Client: The site I'm interested in has an arginine in a loop, close to a tryptophan. The target is a GIY-YIG nuclease family protein from Streptomyces, possibly just one domain: MRTYVIGIEGSSLVKIGQTSVEPRERRGALQTGLPFELTLLWSVLGDYEAQLHERFAEYRVRGEWFDLSPLGDPLQVIQDAVKRLVVQSAIR

The starting binder is a nanobody, numbered sequentially like the target: QVQLVESGGGLVQPRGSLRLSCAASGFISSLDFLSWYRQAPGKEREMVSTIGFVGSFTNYSDSVKGRFTISRDNAKNTVYLHMNSLKPEDTAVYYCNAYSESYNPWGQGTQVTVSS

Co-folded model of the target and the binder:
Amino acid sequence: MRTYVIGIEGSSLVKIGQTSVEPRERRGALQTGLPFELTLLWSVLGDYEAQLHERFAEYRVRGEWFDLSPLGDPLQVIQDAVKRLVVQSAIR
Amino acid sequence: QVQLVESGGGLVQPRGSLRLSCAASGFISSLDFLSWYRQAPGKEREMVSTIGFVGSFTNYSDSVKGRFTISRDNAKNTVYLHMNSLKPEDTAVYYCNAYSESYNPWGQGTQVTVSS
Repeated sequence: MRTYVIGIEGSSLVKIGQTSVEPRERRGALQTGLPFELTLLWSVLGDYEAQLHERFAEYRVRGEWFDLSPLGDPLQVIQDAVKRLVVQSAIR
Repeated sequence: QVQLVESGGGLVQPRGSLRLSCAASGFISSLDFLSWYRQAPGKEREMVSTIGFVGSFTNYSDSVKGRFTISRDNAKNTVYLHMNSLKPEDTAVYYCNAYSESYNPWGQGTQVTVSS
């Protein structure tokens, strides 16, 4: 299981999801039927989708799409959150 | 599933205006984006504009930027394409297309003809 972050060029929207296949392949499947390019911004080993969705719930726009721009750079914000979850998991 | 019905096409003079509508019905809560495409005789279908069912996301092809505006009325589950400063090269069948991860329905299309 991997956690992935997909963005859209020129937009602050990000999709936070999980996949059992390669994140690049997942992006390609999602890309089918969209007339604008999806960008795989980041992925990490592990399933952090539920925890990230809970953490960012007030920034949810629809489904798995979020606008994290109020928190700063969305990618940095997500990476920091995962780093904290990894540390918390290692202590428990 | 989801049905899409376009309306508002017709014959218009150059530099005129039209508003197209795409009414969505059925299980629409699964849709993330809706796009307008157009296809002129003998040409490939091309993207015109996209709107998210979420937030303020909009996107336009270069050929329509500044002339067309996409908008939505969430209460009516309807997306509009406001077309201004129309040109003969805008003549085409206009289609709406919705997107979800598992389902990408198309409407039947509506003809727009801009006379020269």

Consultant: Those are the target's Arg62 and Trp65. The site also has a hydrophobic patch around Ile8, Leu13, Leu34 and Phe36, and positive charges at Lys15 and Arg26. Every structure and outcome here is computed, not measured. Each trial changes the best design so far, initially the starting nanobody.

Client: What happens with serine in place of the binder's Asp32, isoleucine in place of Val54 and asparagine in place of Glu101?

Consultant: The modelled interface deteriorates sharply, and no reliable pose emerges. Glu101, in CDR3, forms salt bridges with target Lys15 and Arg26, which neutral asparagine cannot. Asp32 also loses its charge, so the cause is uncertain.

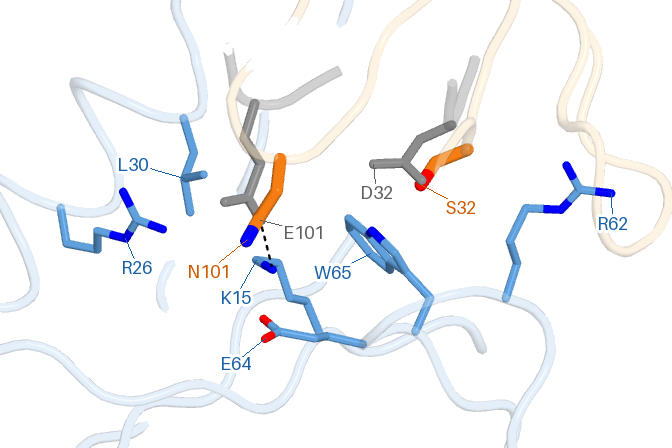
Asparagine in place of Glu101 and serine in place of Asp32 near target Lys15, Arg26 and Trp65, with old side chains gray, new ones orange and target residues blue. Only one of the repeated predictions is pictured each time, with dashes for its possible hydrogen bonds; the text counts only contacts that most of the models share.

Client: And glutamate in place of Phe53, isoleucine in place of Val54 and alanine in place of Glu101?

Consultant: That scores far below the start, without a dependable pose. Alanine cannot form those salt bridges either, and CDR2 gives up the ring that lies against target Arg62.

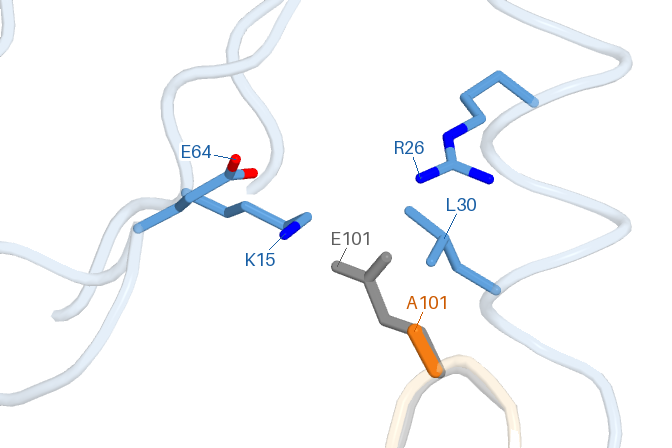
Alanine in place of Glu101, with target Lys15, Arg26, Leu30 and Glu64.

Client: Alanine in place of Leu31, glutamate in place of Asp32 and arginine in place of Tyr99?

Consultant: A much poorer predicted binder, with no clear placement. Tyr99, in CDR3, rests on target Gly33 and Leu34 and hydrogen-bonds to Leu30's backbone. Arginine may suit that largely nonpolar surface badly.

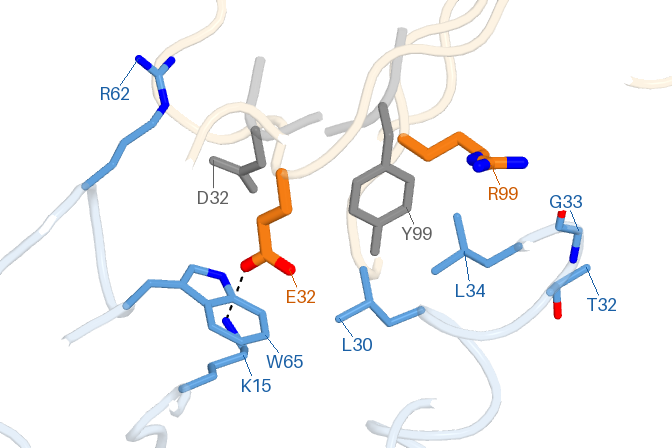
Arginine in place of Tyr99 and glutamate in place of Asp32, with target Leu30, Leu34 and Trp65.

Client: Leucine in place of Phe53, tryptophan in place of Tyr99 and aspartate in place of Glu101?

Consultant: The modelled interface deteriorates, plainly but not drastically. Leucine still touches target Arg62, and aspartate keeps both salt bridges. Tryptophan covers target Leu30, Gly33 and Leu34 but lacks the backbone hydrogen bond here, which may explain the drop.

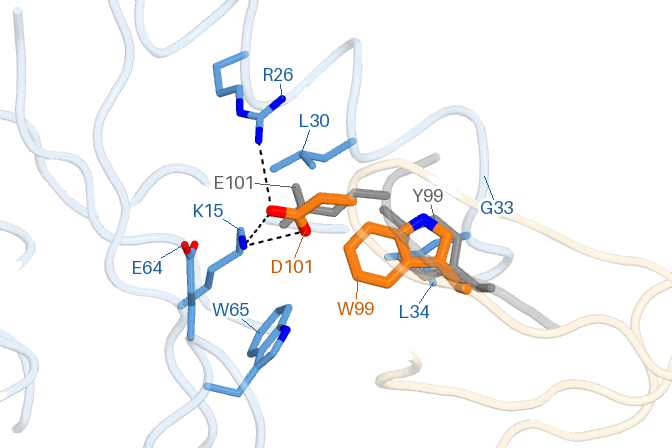
Tryptophan in place of Tyr99 and aspartate in place of Glu101, with target Lys15, Arg26, Leu30 and Leu34.

Client: Tyrosine in place of both Asp32 and Phe33, with phenylalanine in place of Asn97?

Consultant: It scores far lower, and its pose is unresolved. Phe33, in CDR1, nestles among target Ile8, Leu34, Phe36 and Trp65. A hydroxyl could be costly to bury there, though the other new rings might also crowd the interface.

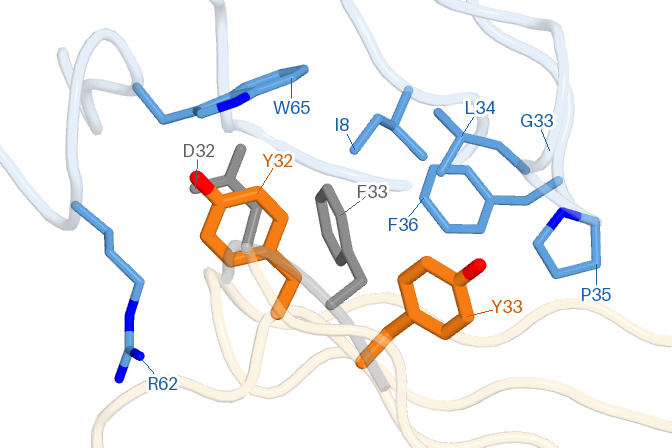
Tyrosine in place of Phe33 and Asp32, with target Ile8, Phe36 and Trp65.

Client: Phenylalanine in place of Leu31, isoleucine in place of Val54 and leucine in place of Tyr99?

Consultant: The result is a far poorer predicted binder that cannot be placed reliably. Leucine has no side-chain donor to replace Tyr99's hydrogen bond. Leu31 bonds to target Arg62 through backbone, so a ring's effect there is hard to judge.

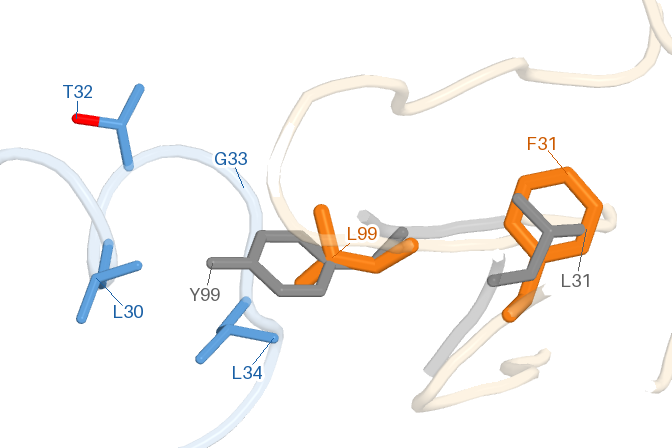
Leucine in place of Tyr99 and phenylalanine in place of Leu31, with target Leu30, Gly33 and Leu34.

Client: Valine in place of Ser29, leucine in place of Ser35 and methionine in place of Phe57?

Consultant: The modelled interface deteriorates badly, leaving no trustworthy pose. Both serines only graze the target, whereas Phe57, in CDR2, spans target Ile8, Ser11, Leu13 and Phe36. Flexible methionine may cover that patch less well.

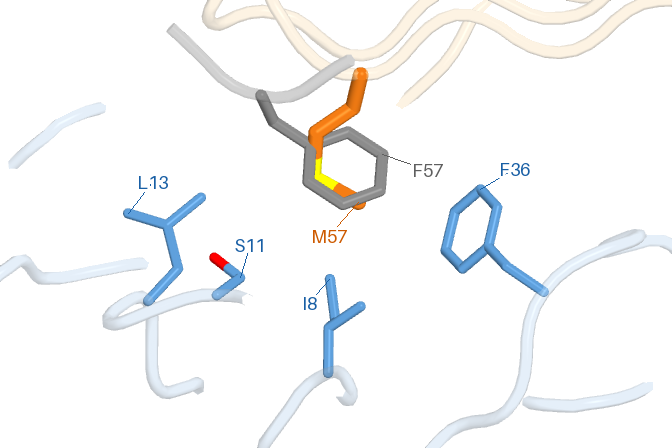
Methionine in place of Phe57, with target Ile8, Ser11, Leu13 and Phe36.

Client: Glutamine in place of Ser29, valine in place of Phe33 and aspartate in place of Val54?

Consultant: This falls far below the start, with its position uncertain. Valine probably underfills the space Phe33 occupies. Aspartate puts a charge where Val54 meets target Val61 and Arg62, and could suit the arginine but hardly the valine.

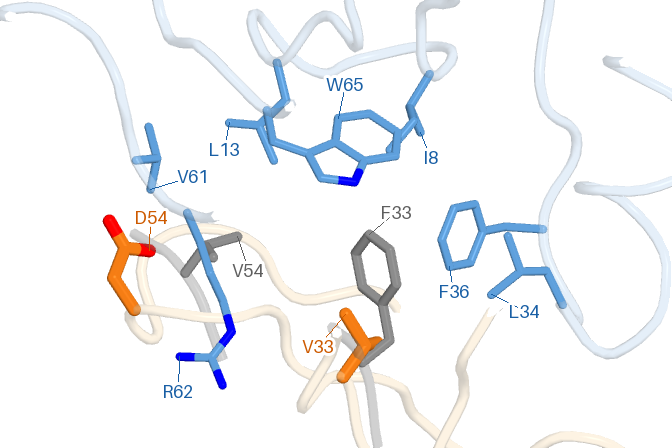
Valine in place of Phe33 and aspartate in place of Val54, laid onto the earlier design's pose, with target Phe36, Val61 and Arg62.

Client: Phenylalanine in place of Leu31, tyrosine in place of Phe33 and proline in place of Tyr99?

Consultant: Again a much poorer predicted binder, lacking a credible pose. The hydroxyl returns to the hydrophobic patch, while proline removes Tyr99's hydrogen bond and may bend CDR3.

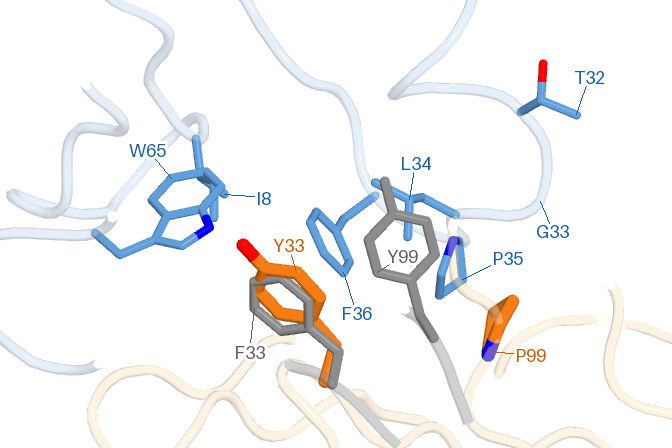
Tyrosine in place of Phe33 and proline in place of Tyr99, with target Ile8, Leu34 and Phe36.

Client: Arginine in place of Leu31, glutamate in place of Phe33 and valine in place of Tyr99?

Consultant: The modelled interface deteriorates severely, and no placement is convincing. Glutamate would bring charge into a greasy patch, and the new arginine might repel target Arg62.

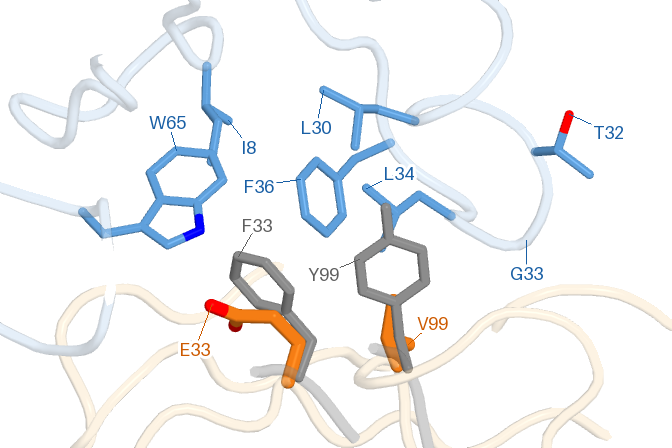
Glutamate in place of Phe33 and valine in place of Tyr99, laid onto the earlier design's pose, with target Leu34, Phe36 and Trp65.

Client: Valine in place of Phe33, arginine in place of Ser35 and threonine in place of Tyr99?

Consultant: That scores far lower, with no settled pose. Both rings flanking target Leu34 are gone, and threonine's hydroxyl probably cannot reach as far as tyrosine's.

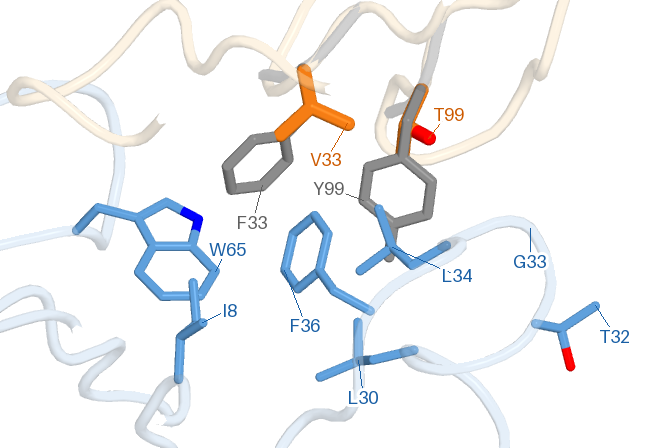
Valine in place of Phe33 and threonine in place of Tyr99, laid onto the earlier design's pose, with target Leu30, Leu34 and Phe36.

Client: Asparagine in place of Ser35, isoleucine in place of Val54 and phenylalanine in place of Tyr99?

Consultant: A far poorer predicted binder, although it does have a pose. Asparagine meets target Pro35, and isoleucine adds contact with target Leu13 and Trp65. Phenylalanine keeps the packing but loses the hydrogen bond to target Leu30, and the binder's Glu101 shifts its packing from Leu30 to Lys15. Extra contact apparently doesn't compensate.

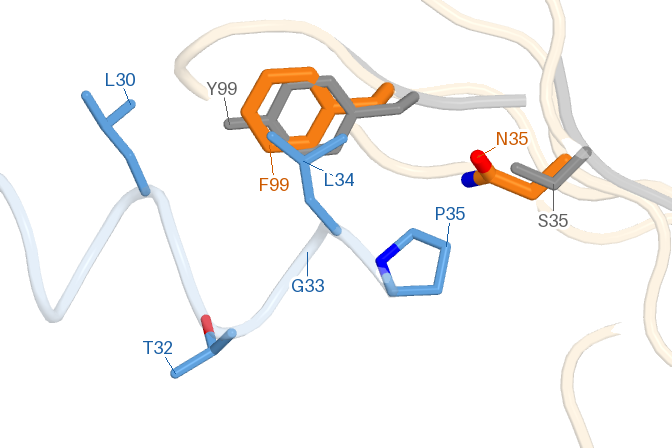
Phenylalanine in place of Tyr99 and asparagine in place of Ser35, with target Leu30, Leu34 and Pro35.

Client: Serine in place of Phe53, isoleucine in place of Asn97 and aspartate in place of Glu101?

Consultant: The modelled interface deteriorates greatly, and the pose becomes unreliable. Aspartate has already shown it can keep the salt bridges, so suspicion falls on serine, which offers target Arg62 little surface, or on isoleucine, where Asn97 only brushes target Gly33.

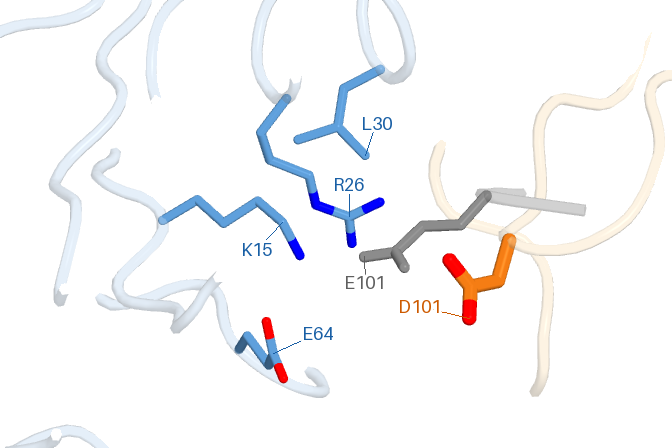
Aspartate in place of Glu101, laid onto the earlier design's pose, with target Lys15 and Arg26.

Client: Isoleucine in place of both Val54 and Tyr99, with serine in place of Gly55?

Consultant: It scores far below the start and has no firm placement. Tyr99's ring and hydroxyl disappear, while added bulk beside target Val61 may strain CDR2.

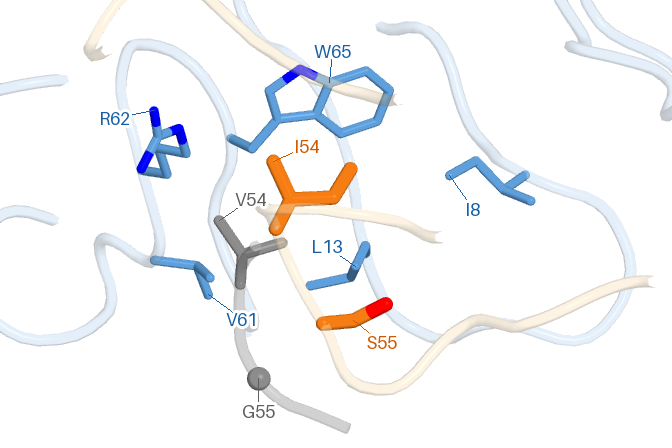
Isoleucine in place of Val54 and serine in place of Gly55, with target Leu13, Val61 and Arg62.

Client: Tryptophan in place of Phe33, tyrosine in place of Phe57 and phenylalanine in place of Tyr99?

Consultant: This is a much poorer predicted binder, its pose in doubt. All three stay aromatic, so ring size and hydroxyl placement seem to matter.

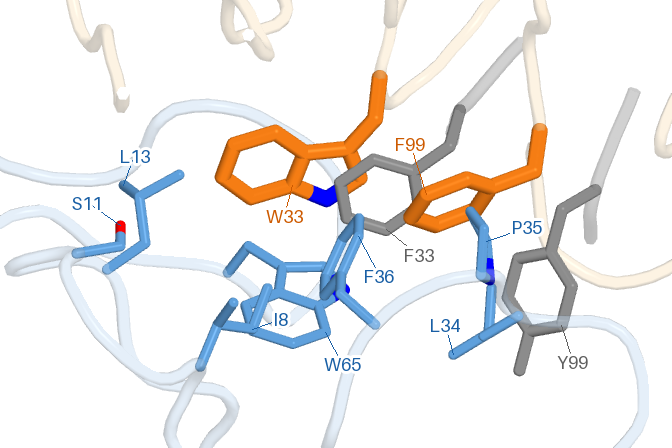
Tryptophan in place of Phe33 and phenylalanine in place of Tyr99, with target Leu34, Phe36 and Trp65.

Client: Isoleucine in place of Leu31, glycine in place of Val54 and tryptophan in place of Tyr99?

Consultant: The modelled interface improves greatly, making this the best design so far, and all three changes carry forward. Tryptophan packs against target Leu30, Gly33 and Leu34, and this time hydrogen-bonds to the backbone of Leu30 and Thr32. Isoleucine preserves the backbone bond to target Arg62, and the binder's Glu101 gains packing against Lys15. Glycine nearly withdraws from target Val61 and Arg62, perhaps letting the binder seat differently. No single change can take the credit.

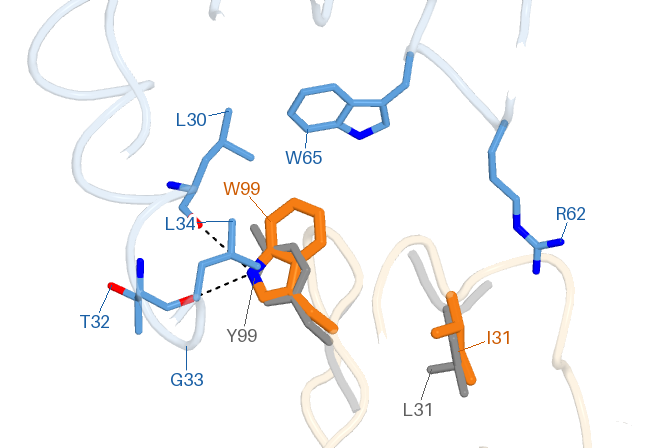
Tryptophan in place of Tyr99 and isoleucine in place of Leu31, with target Leu30, Thr32 and Arg62.

Client: On that design, methionine in place of Gly52, leucine in place of Phe53 and aspartate in place of Glu101?

Consultant: It scores plainly above the best design so far, and these changes stay too. Gly52 has no steady contact, but methionine reaches target Leu13, Val61, Arg62 and Trp65, possibly using room vacated by Val54. Leucine adds a backbone hydrogen bond to Arg62. Aspartate retains the salt bridges, still near target Glu64's like charge. Leu53, Trp99 and Asp101 together scored below the start earlier, so their surroundings evidently matter.

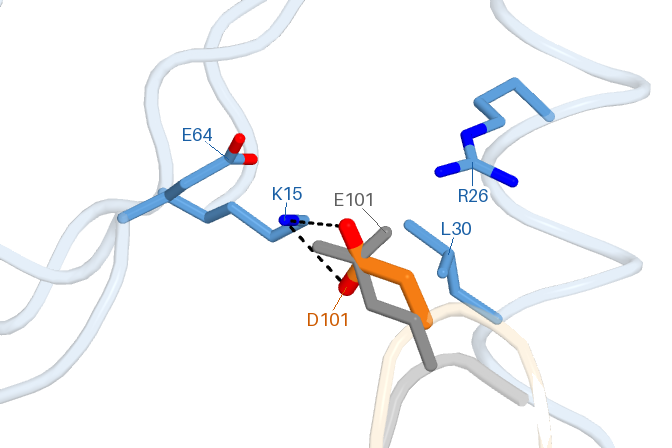
Aspartate in place of Glu101, with target Lys15, Arg26, Leu30 and Glu64.

Client: Which design is best overall?

Consultant: That last one, a far better predicted binder than the start, with a confidently modelled interface: QVQLVESGGGLVQPRGSLRLSCAASGFISSIDFLSWYRQAPGKEREMVSTIMLGGSFTNYSDSVKGRFTISRDNAKNTVYLHMNSLKPEDTAVYYCNAWSDSYNPWGQGTQVTVSS

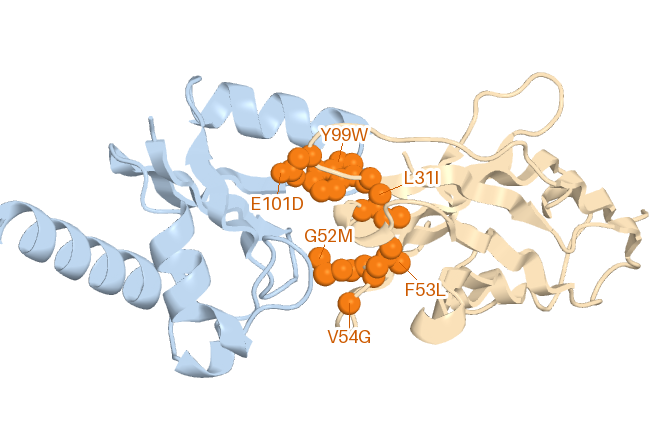
The final complex, with the target pale blue, the binder pale orange and side chains differing from the start as orange spheres.

Client: What does this target want from a binder?

Consultant: The predictions favor phenylalanine at binder positions 33 and 57 on the hydrophobic patch, and an aromatic at 99 that hydrogen-bonds to target Leu30's backbone, here tryptophan. They favor an acid at 101 for target Lys15 and Arg26, and Asp32 against target Trp65. Target Arg62 takes backbone hydrogen bonds from binder Ile28, Ile31 and Leu53, with Met52 packing alongside and glycine at 54.

They argue against replacing either phenylalanine, removing the donor at 99 or the charge at 101, and enlarging position 54. Because the changes always come in groups, each of these preferences remains an inference.